Interviewer: The target is the twitching motility protein PilT from Chloroflexota, possibly a single domain of it: MANYIVDASIVIEYLITGPYTPNVQAFFNQITNADRLTVPEFCLLECTNVIWKQVRFSGMSRGDAEELLWVLRTLKLRRAPMKRLLDRALDIALNNTLAVYDSGYVALALHYGYPLISIDQPQIRAATAEGVTLIPVSHFK

The starting nanobody, numbered sequentially along its chain, is: EVQLVESGGGLVQTGDSLRLSCAASGSSIAGLDLAWFRQAPGKQRELVARVDDDDSTGYADFAKVRFTISRDTAKQTVYLQMSSLRPEDTAVYYCAVGVLFGVYWGQGTQVTVSS

Predicted complex (target, then binder):
Amino acid sequence: MANYIVDASIVIEYLITGPYTPNVQAFFNQITNADRLTVPEFCLLECTNVIWKQVRFSGMSRGDAEELLWVLRTLKLRRAPMKRLLDRALDIALNNTLAVYDSGYVALALHYGYPLISIDQPQIRAATAEGVTLIPVSHFK
Amino acid sequence: EVQLVESGGGLVQTGDSLRLSCAASGSSIAGLDLAWFRQAPGKQRELVARVDDDDSTGYADFAKVRFTISRDTAKQTVYLQMSSLRPEDTAVYYCAVGVLFGVYWGQGTQVTVSS
């Protein structure tokens, strides 16, 4: 049974092909029903905004965006409430010069004591400074 | 691994009804996200209908009145009931299922609606 906090950058890399897509696919392929992937409650909306930007700025069709949204909805991600973590998320953001929603993932990792998987370099640096265990996505092949 | 096999397609006339079936094997479809997509020649694949893990449904605008998605867990089958078919409904129809972090697709079934 493995427990991970998963940053939106990992979910986006799965949905929209990028340099780490093979590694992210390998990671997801290793996940079983006994494993738990946890995200902040706002993660799905964050990812939906990225899909919207693909249509708005990168020429993606509405049909392709609707398919990606359906895929996003199918991912077995546990959504964690963030109300009780707002103080810690703000402290991490101020201490590390990081956006609050990126700091929310770090705060969640600290709260549960789970490792964080991310490809967002500023977030990875903040997580390291806060003592969060990080697993490089390149470990999954 | 989930395997999906669509059936029920064929040649029909404008105004006809048709029920597509998607038989699933390999794992239970109870509590899974399922969908029908279609792809007409020269066009991009588009969502037709979905049924979510909580049994709520969603439809593309062209399907809202004329099509119904349903799941029968006992038969391990997803249905797309299509009525008032039109020539623009001519497409290959695909069933899809999300399992954990995999999306599995059927091979598709052809629906052709003649004038």
């Amino acid at each position: 049974m493995a427990n991970y906090i998963v940053d939106a950058s990992i979910v986006i890399e799965y949905l929209i092909t990028g340099p780490y897509t093979p590694n992210v696919q390998a990671f997801f392929n290793q996940i079983t029903n006994a494993d738990r992937l946890t995200v902040p409650e706002f993660c799905l909306l964050e990812c939906t905004n990225v899909i919207w930007k693909q249509v708005r700025f990168s020429g993606m069709s509405r049909g392709d965006a609707e398919e990606l949204l359906w895929v996003l909805r199918t991912l077995k991600l546990r959504r964690a409430p963030m109300k009780r973590l707002l103080d810690r998320a703000l402290d991490i953001a101020l201490n590390n010069t990081l956006a609050v929603y990126d700091s929310g993932y770090v705060a969640l990792a600290l709260h549960y004591g789970y490792p964080l998987i991310s490809i967002d370099q500023p977030q990875i640096r903040a997580a390291t400074a806060e003592g969060v265990t990080l697993i490089p996505v390149s470990h999954f092949k | 691994e989930v395997q999906l096999v669509e059936s029920g397609g064929g040649l029909v006339q404008t105004g006809d009804s048709l029920r597509l079936s998607c038989a699933a094997s390999g794992s239970s479809i109870a509590g899974l996200d399922l969908a029908w997509f279609r792809q007409a020649p020269g066009k991009q694949r588009e969502l037709v209908a979905r049924v979510d893990d909580d049994d709520s449904t969603g439809y593309a605008d062209f399907a809202k009145v004329r099509f119904t998605i349903s799941r029968d867990t006992a038969k391990q089958t997803v249905y797309l009931q299509m009525s008032s078919l039109r020539p623009e409904d001519t497409a290959v129809y695909y069933c899809a299922v999300g399992v954990l972090f995999g999306v599995y697709w059927g091979q598709g079934t052809q629906v052709t609606v003649s004038s």

Designer: Every structure and binding outcome here comes from computation, not measurement.

Interviewer: How does predicted affinity change with G102→R, in the binder's CDR3?

Designer: Predicted affinity rises sharply. The glycine only grazes the target's Y14, whereas arginine packs against target N29 and hydrogen bonds to both its side chain and its backbone. The gain probably comes from a long side chain with a polar tip reaching a partner that glycine cannot. This design becomes the baseline.

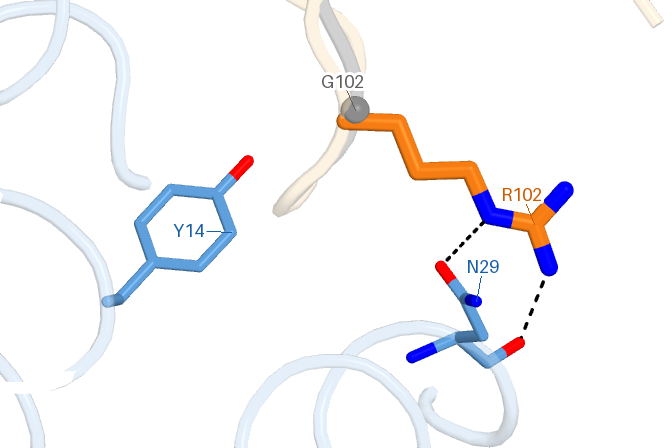
G102→R near target Y14 and N29, with the old side chain in gray, the new one in orange and target residues in blue. Throughout, dashed lines are the polar contacts of just the one model drawn; some don't hold up in repeat predictions, and the text doesn't count them.

Interviewer: After L34→I, in CDR1, does the binder attach better?

Designer: No, it is predicted to attach about as before. Leucine and isoleucine both just brush the target's W70, so rearranging the branch changes little. The baseline keeps leucine.

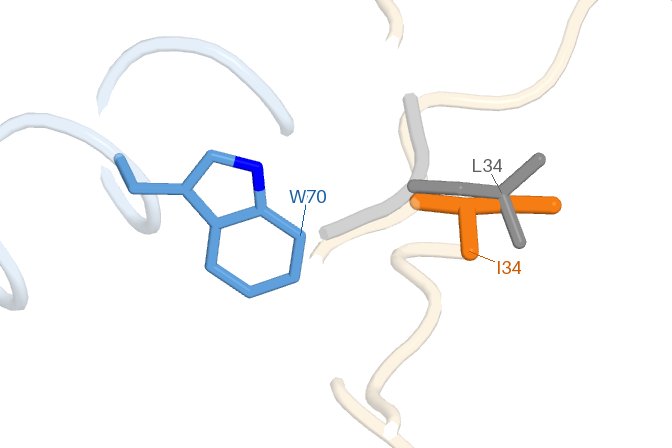
L34→I beside target W70.

Interviewer: Would L100→K, in CDR3, hurt how the binder sticks?

Designer: Yes, it's predicted to hurt. In the baseline, leucine packs against target T32 and N33, and its backbone hydrogen bonds to the backbone of target K76. Lysine loses that bond and makes only glancing contacts. Its neighbours suffer too: binder F101 stops packing on target L77, and R102 on target N29. A flexible, charged chain seems to seat the loop less well, and leucine stays.

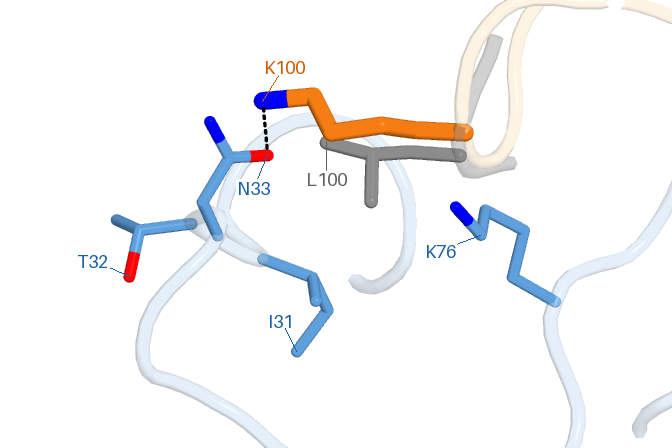
L100→K with target I31, T32, N33 and K76.

Interviewer: Does R102→Q tend to improve or spoil binding?

Designer: It seems to do neither in the prediction. Glutamine still hydrogen bonds to target N29, though it gives up arginine's packing and the bond to that residue's backbone. A positive charge therefore looks unnecessary here. With no gain, the baseline keeps arginine.

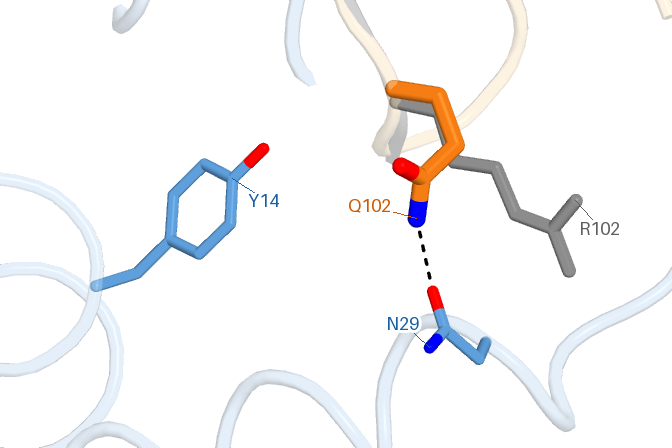
R102→Q with target Y14 and N29.

Interviewer: Is the D33→V variant, in CDR1, a poorer binder than the baseline?

Designer: No, it is predicted to be equivalent. Aspartate packs on target T74. Valine adds target W70 and R73, and binder R50 also comes to rest against R73. Meanwhile, binder L100 loses its backbone bond to target K76, and R102 its packing on target N29. The gains and losses may cancel, and the swap is not kept.

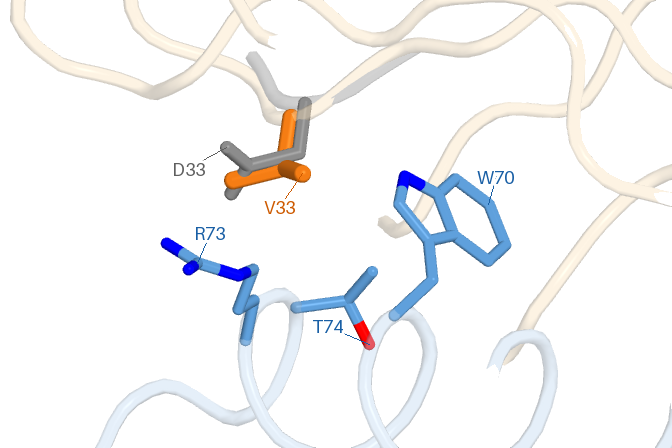
D33→V with target W70, R73 and T74.

Interviewer: What does R102→K do to predicted affinity?

Designer: Predicted affinity holds steady. Lysine packs on target N29 without arginine's hydrogen bonds, and binder R50 gains packing on target R73. Taken with glutamine, this suggests that reaching N29 matters more than any particular bond to it. Arginine remains.

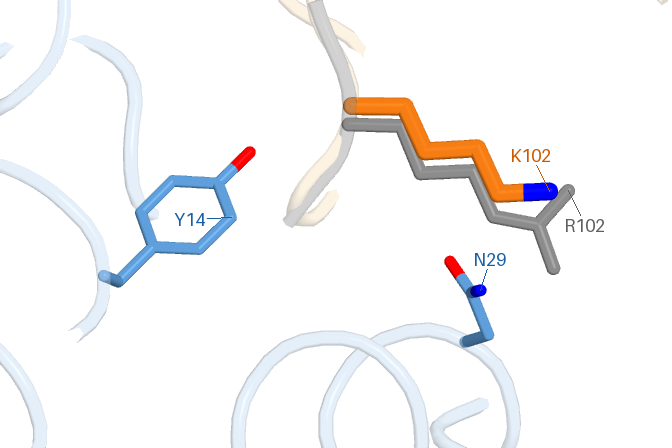
R102→K with target Y14 and N29.

Interviewer: Does the binder attach better with L100→I?

Designer: No, it is expected to attach less well. Isoleucine still packs on target T32 and N33 and adds I31, but the backbone bond to target K76 disappears. That bond may not be the whole explanation, since D33→V loses it at no net cost. With both lysine and isoleucine falling short, I infer that leucine's particular shape suits this spot, so it stays.

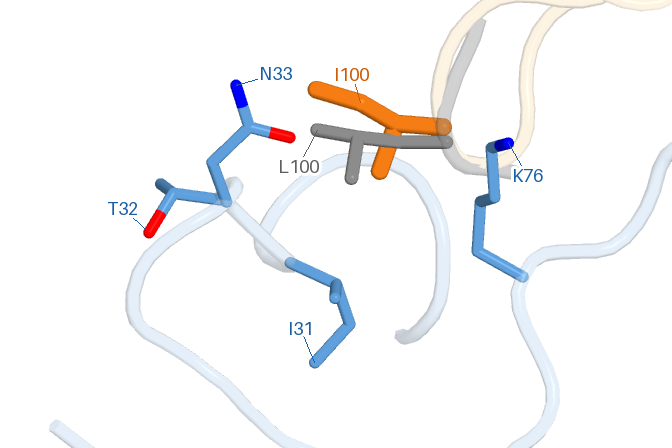
L100→I with target I31, T32, N33 and K76.

Interviewer: Would V97→F, in CDR3, weaken the binder's hold?

Designer: Yes, the prediction is that it would. Valine and phenylalanine each make only marginal contact with target W70, so the contacts don't explain the drop. The larger ring might disturb the base of the loop, but that is a guess. We keep valine.

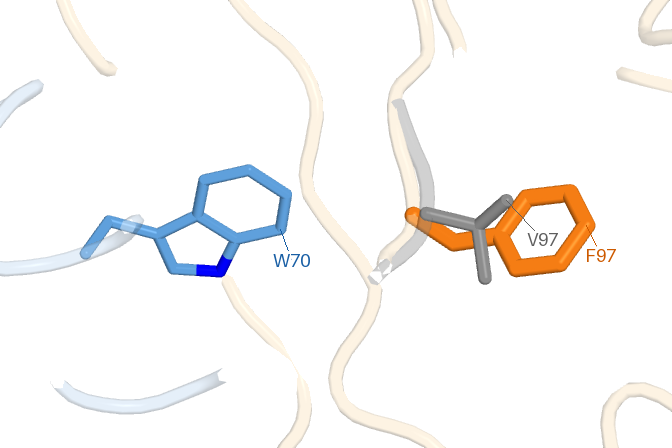
V97→F beside target W70.

Interviewer: Does F101→M, also in CDR3, improve binding or spoil it?

Designer: It improves predicted binding. Phenylalanine sits in a largely hydrophobic pocket formed by target F28, I31, L37, L75, K76 and L77, with its backbone hydrogen bonded to target Y14. Methionine keeps all of these, so the contacts alone don't account for the gain. Plausibly, its long, flexible chain fits the pocket more comfortably than a rigid ring. The baseline now carries both M101 and R102.

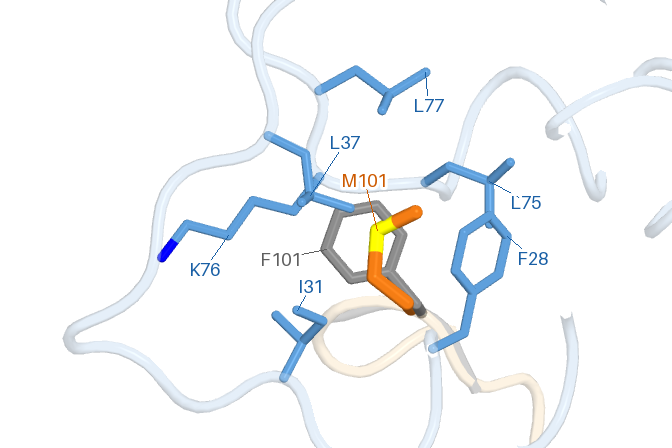
F101→M among target F28, I31, L37, L75, K76 and L77.

Interviewer: Is the L34→F variant a poorer binder than this baseline?

Designer: No, the two are modelled as equivalent. Even an aromatic ring only skims target W70, as leucine does, so the extra bulk finds nothing new to grip. Leucine is retained.

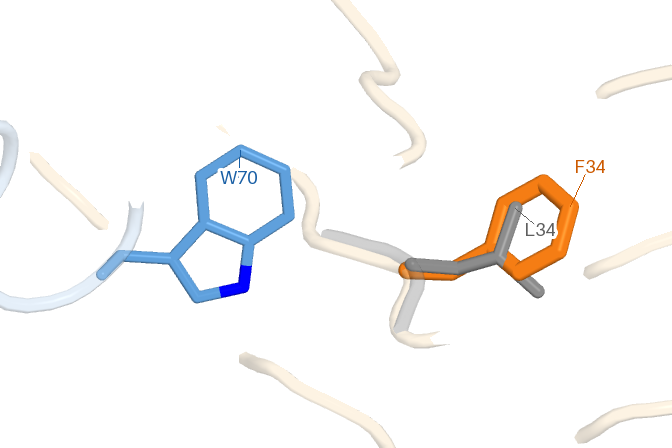
L34→F beside target W70.

Interviewer: How does predicted affinity respond to G98→L, in CDR3?

Designer: Predicted affinity falls steeply. Glycine lies lightly against target W70 and T74. With leucine, no reliable bound arrangement emerges, so there are no new contacts to read. There may be no room for a large side chain against that helix, or the loop may need a backbone shape that glycine allows. Glycine stays.

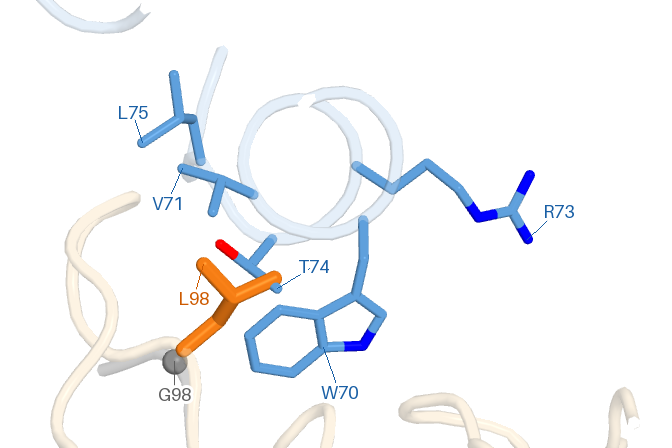
G98→L laid onto the baseline's pose, with target W70, V71, R73, T74 and L75.

Interviewer: After M101→V, does the binder attach better than before?

Designer: No, it is predicted to attach far less well. Valine keeps the backbone bond to target Y14 and the packing on F28, I31 and L75, but no longer packs on L37, K76 or L77. Binder R102 also loses a hydrogen bond to target N29. Valine is probably too short for a pocket that methionine and phenylalanine both span, so being hydrophobic is not enough. We keep methionine.

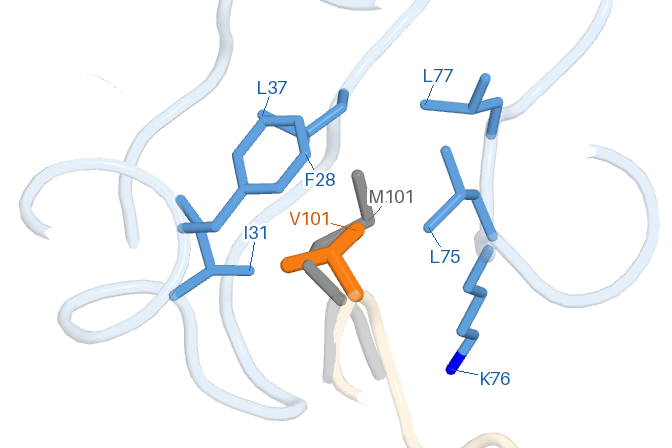
M101→V among target F28, I31, L37, L75, K76 and L77.

Interviewer: Would L34→P hurt how the binder sticks?

Designer: No, the prediction shows no real effect. Proline, like leucine, hardly meets target W70, though other contacts shift. Binder D33 trades its packing on target T74 for a backbone hydrogen bond to W70, and M101 loses its backbone bond to target Y14. Position 34 appears tolerant, and the baseline is unchanged.

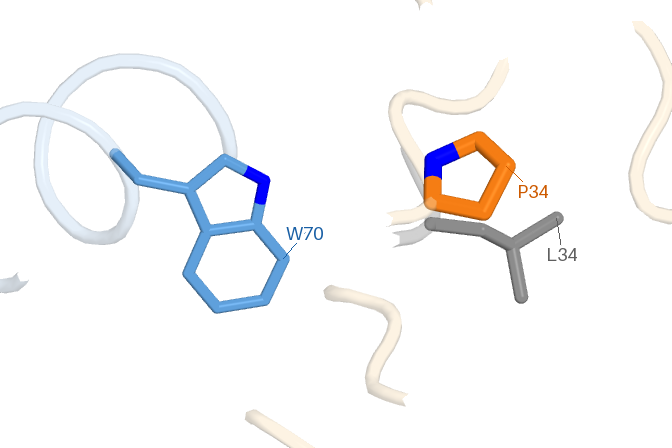
L34→P beside target W70.

Interviewer: Does R50→K, in CDR2, tend to help or spoil binding?

Designer: Neither, as modelled. Both side chains pack on target W70, and both put a positive charge near target R73. The swap preserves the packing and the possible repulsion alike, so this round cannot tell us whether removing the charge would help. Arginine stays.

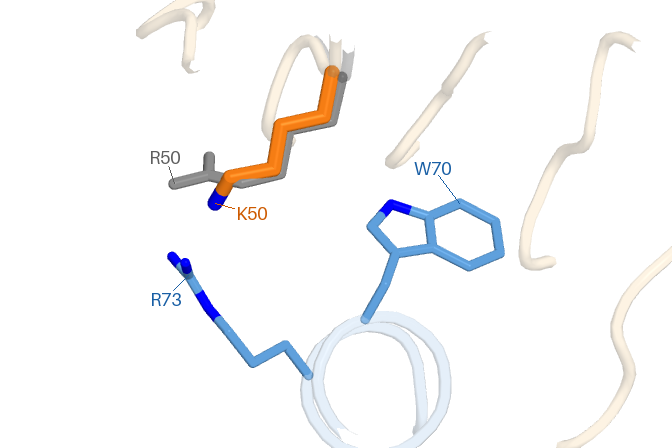
R50→K with target W70 and R73.

Interviewer: Is the D33→N variant a poorer binder than the baseline?

Designer: No, its predicted binding is about the same. Asparagine packs on target T74 just as aspartate does. Since valine is tolerated too, the negative charge at binder position 33 seems dispensable. The baseline keeps aspartate.

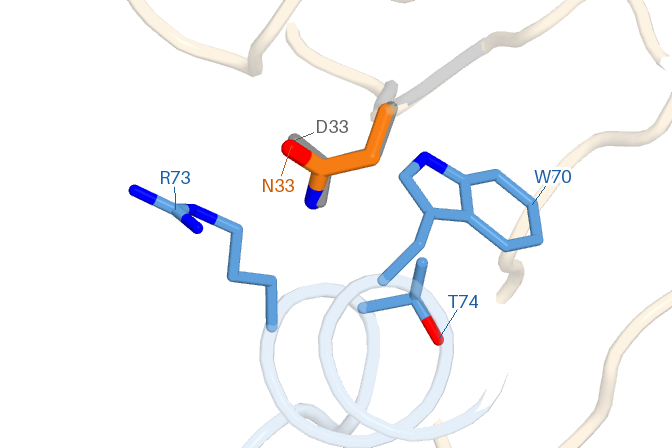
D33→N with target W70, R73 and T74.

Interviewer: Which design comes out best overall?

Designer: The one carrying F101→M + G102→R. It is predicted to bind far better than the start, and its modelled interface is a confident one. Its sequence is: EVQLVESGGGLVQTGDSLRLSCAASGSSIAGLDLAWFRQAPGKQRELVARVDDDDSTGYADFAKVRFTISRDTAKQTVYLQMSSLRPEDTAVYYCAVGVLMRVYWGQGTQVTVSS

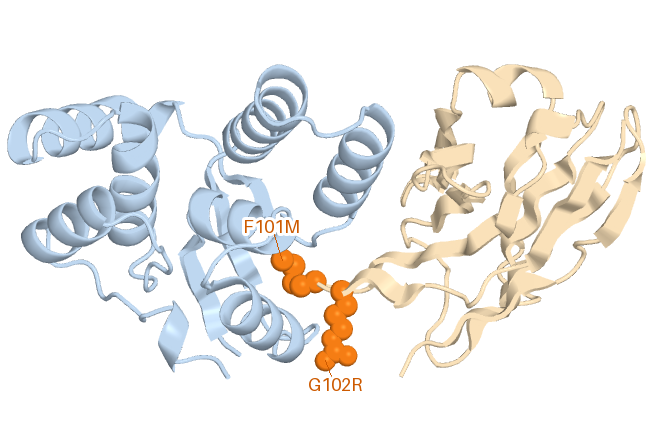
The whole final complex, with the target in pale blue, the binder in pale orange and the side chains changed by F101→M + G102→R as orange spheres.

Interviewer: What does this target want from a binder?

Designer: The predictions favor a well-fitted CDR3. Position 101 needs a long hydrophobic side chain for the pocket of target F28, I31, L37, L75, K76 and L77, with methionine ahead of phenylalanine. Position 102 needs enough length to reach target N29, and arginine, glutamine and lysine do about equally well. Leucine is preferred at 100, against target T32, N33 and K76.

The rest of the modelled interface lies along the target helix bearing W70. Binder A35, F37, R50, A96 and V103 pack on that tryptophan, F37 and W105 rest against target E67, and salt bridges join binder R45 to target E67 and binder D52 to target R73. Apart from R50, these positions go untested, so their importance is inferred from the structure. Binder positions 33 and 34 accept varied side chains, and 50 accepts lysine, all without predicted gain.

The predictions argue against lysine or isoleucine at 100 and phenylalanine at 97, and most strongly against a bulky residue like leucine at 98 or a short one like valine at 101.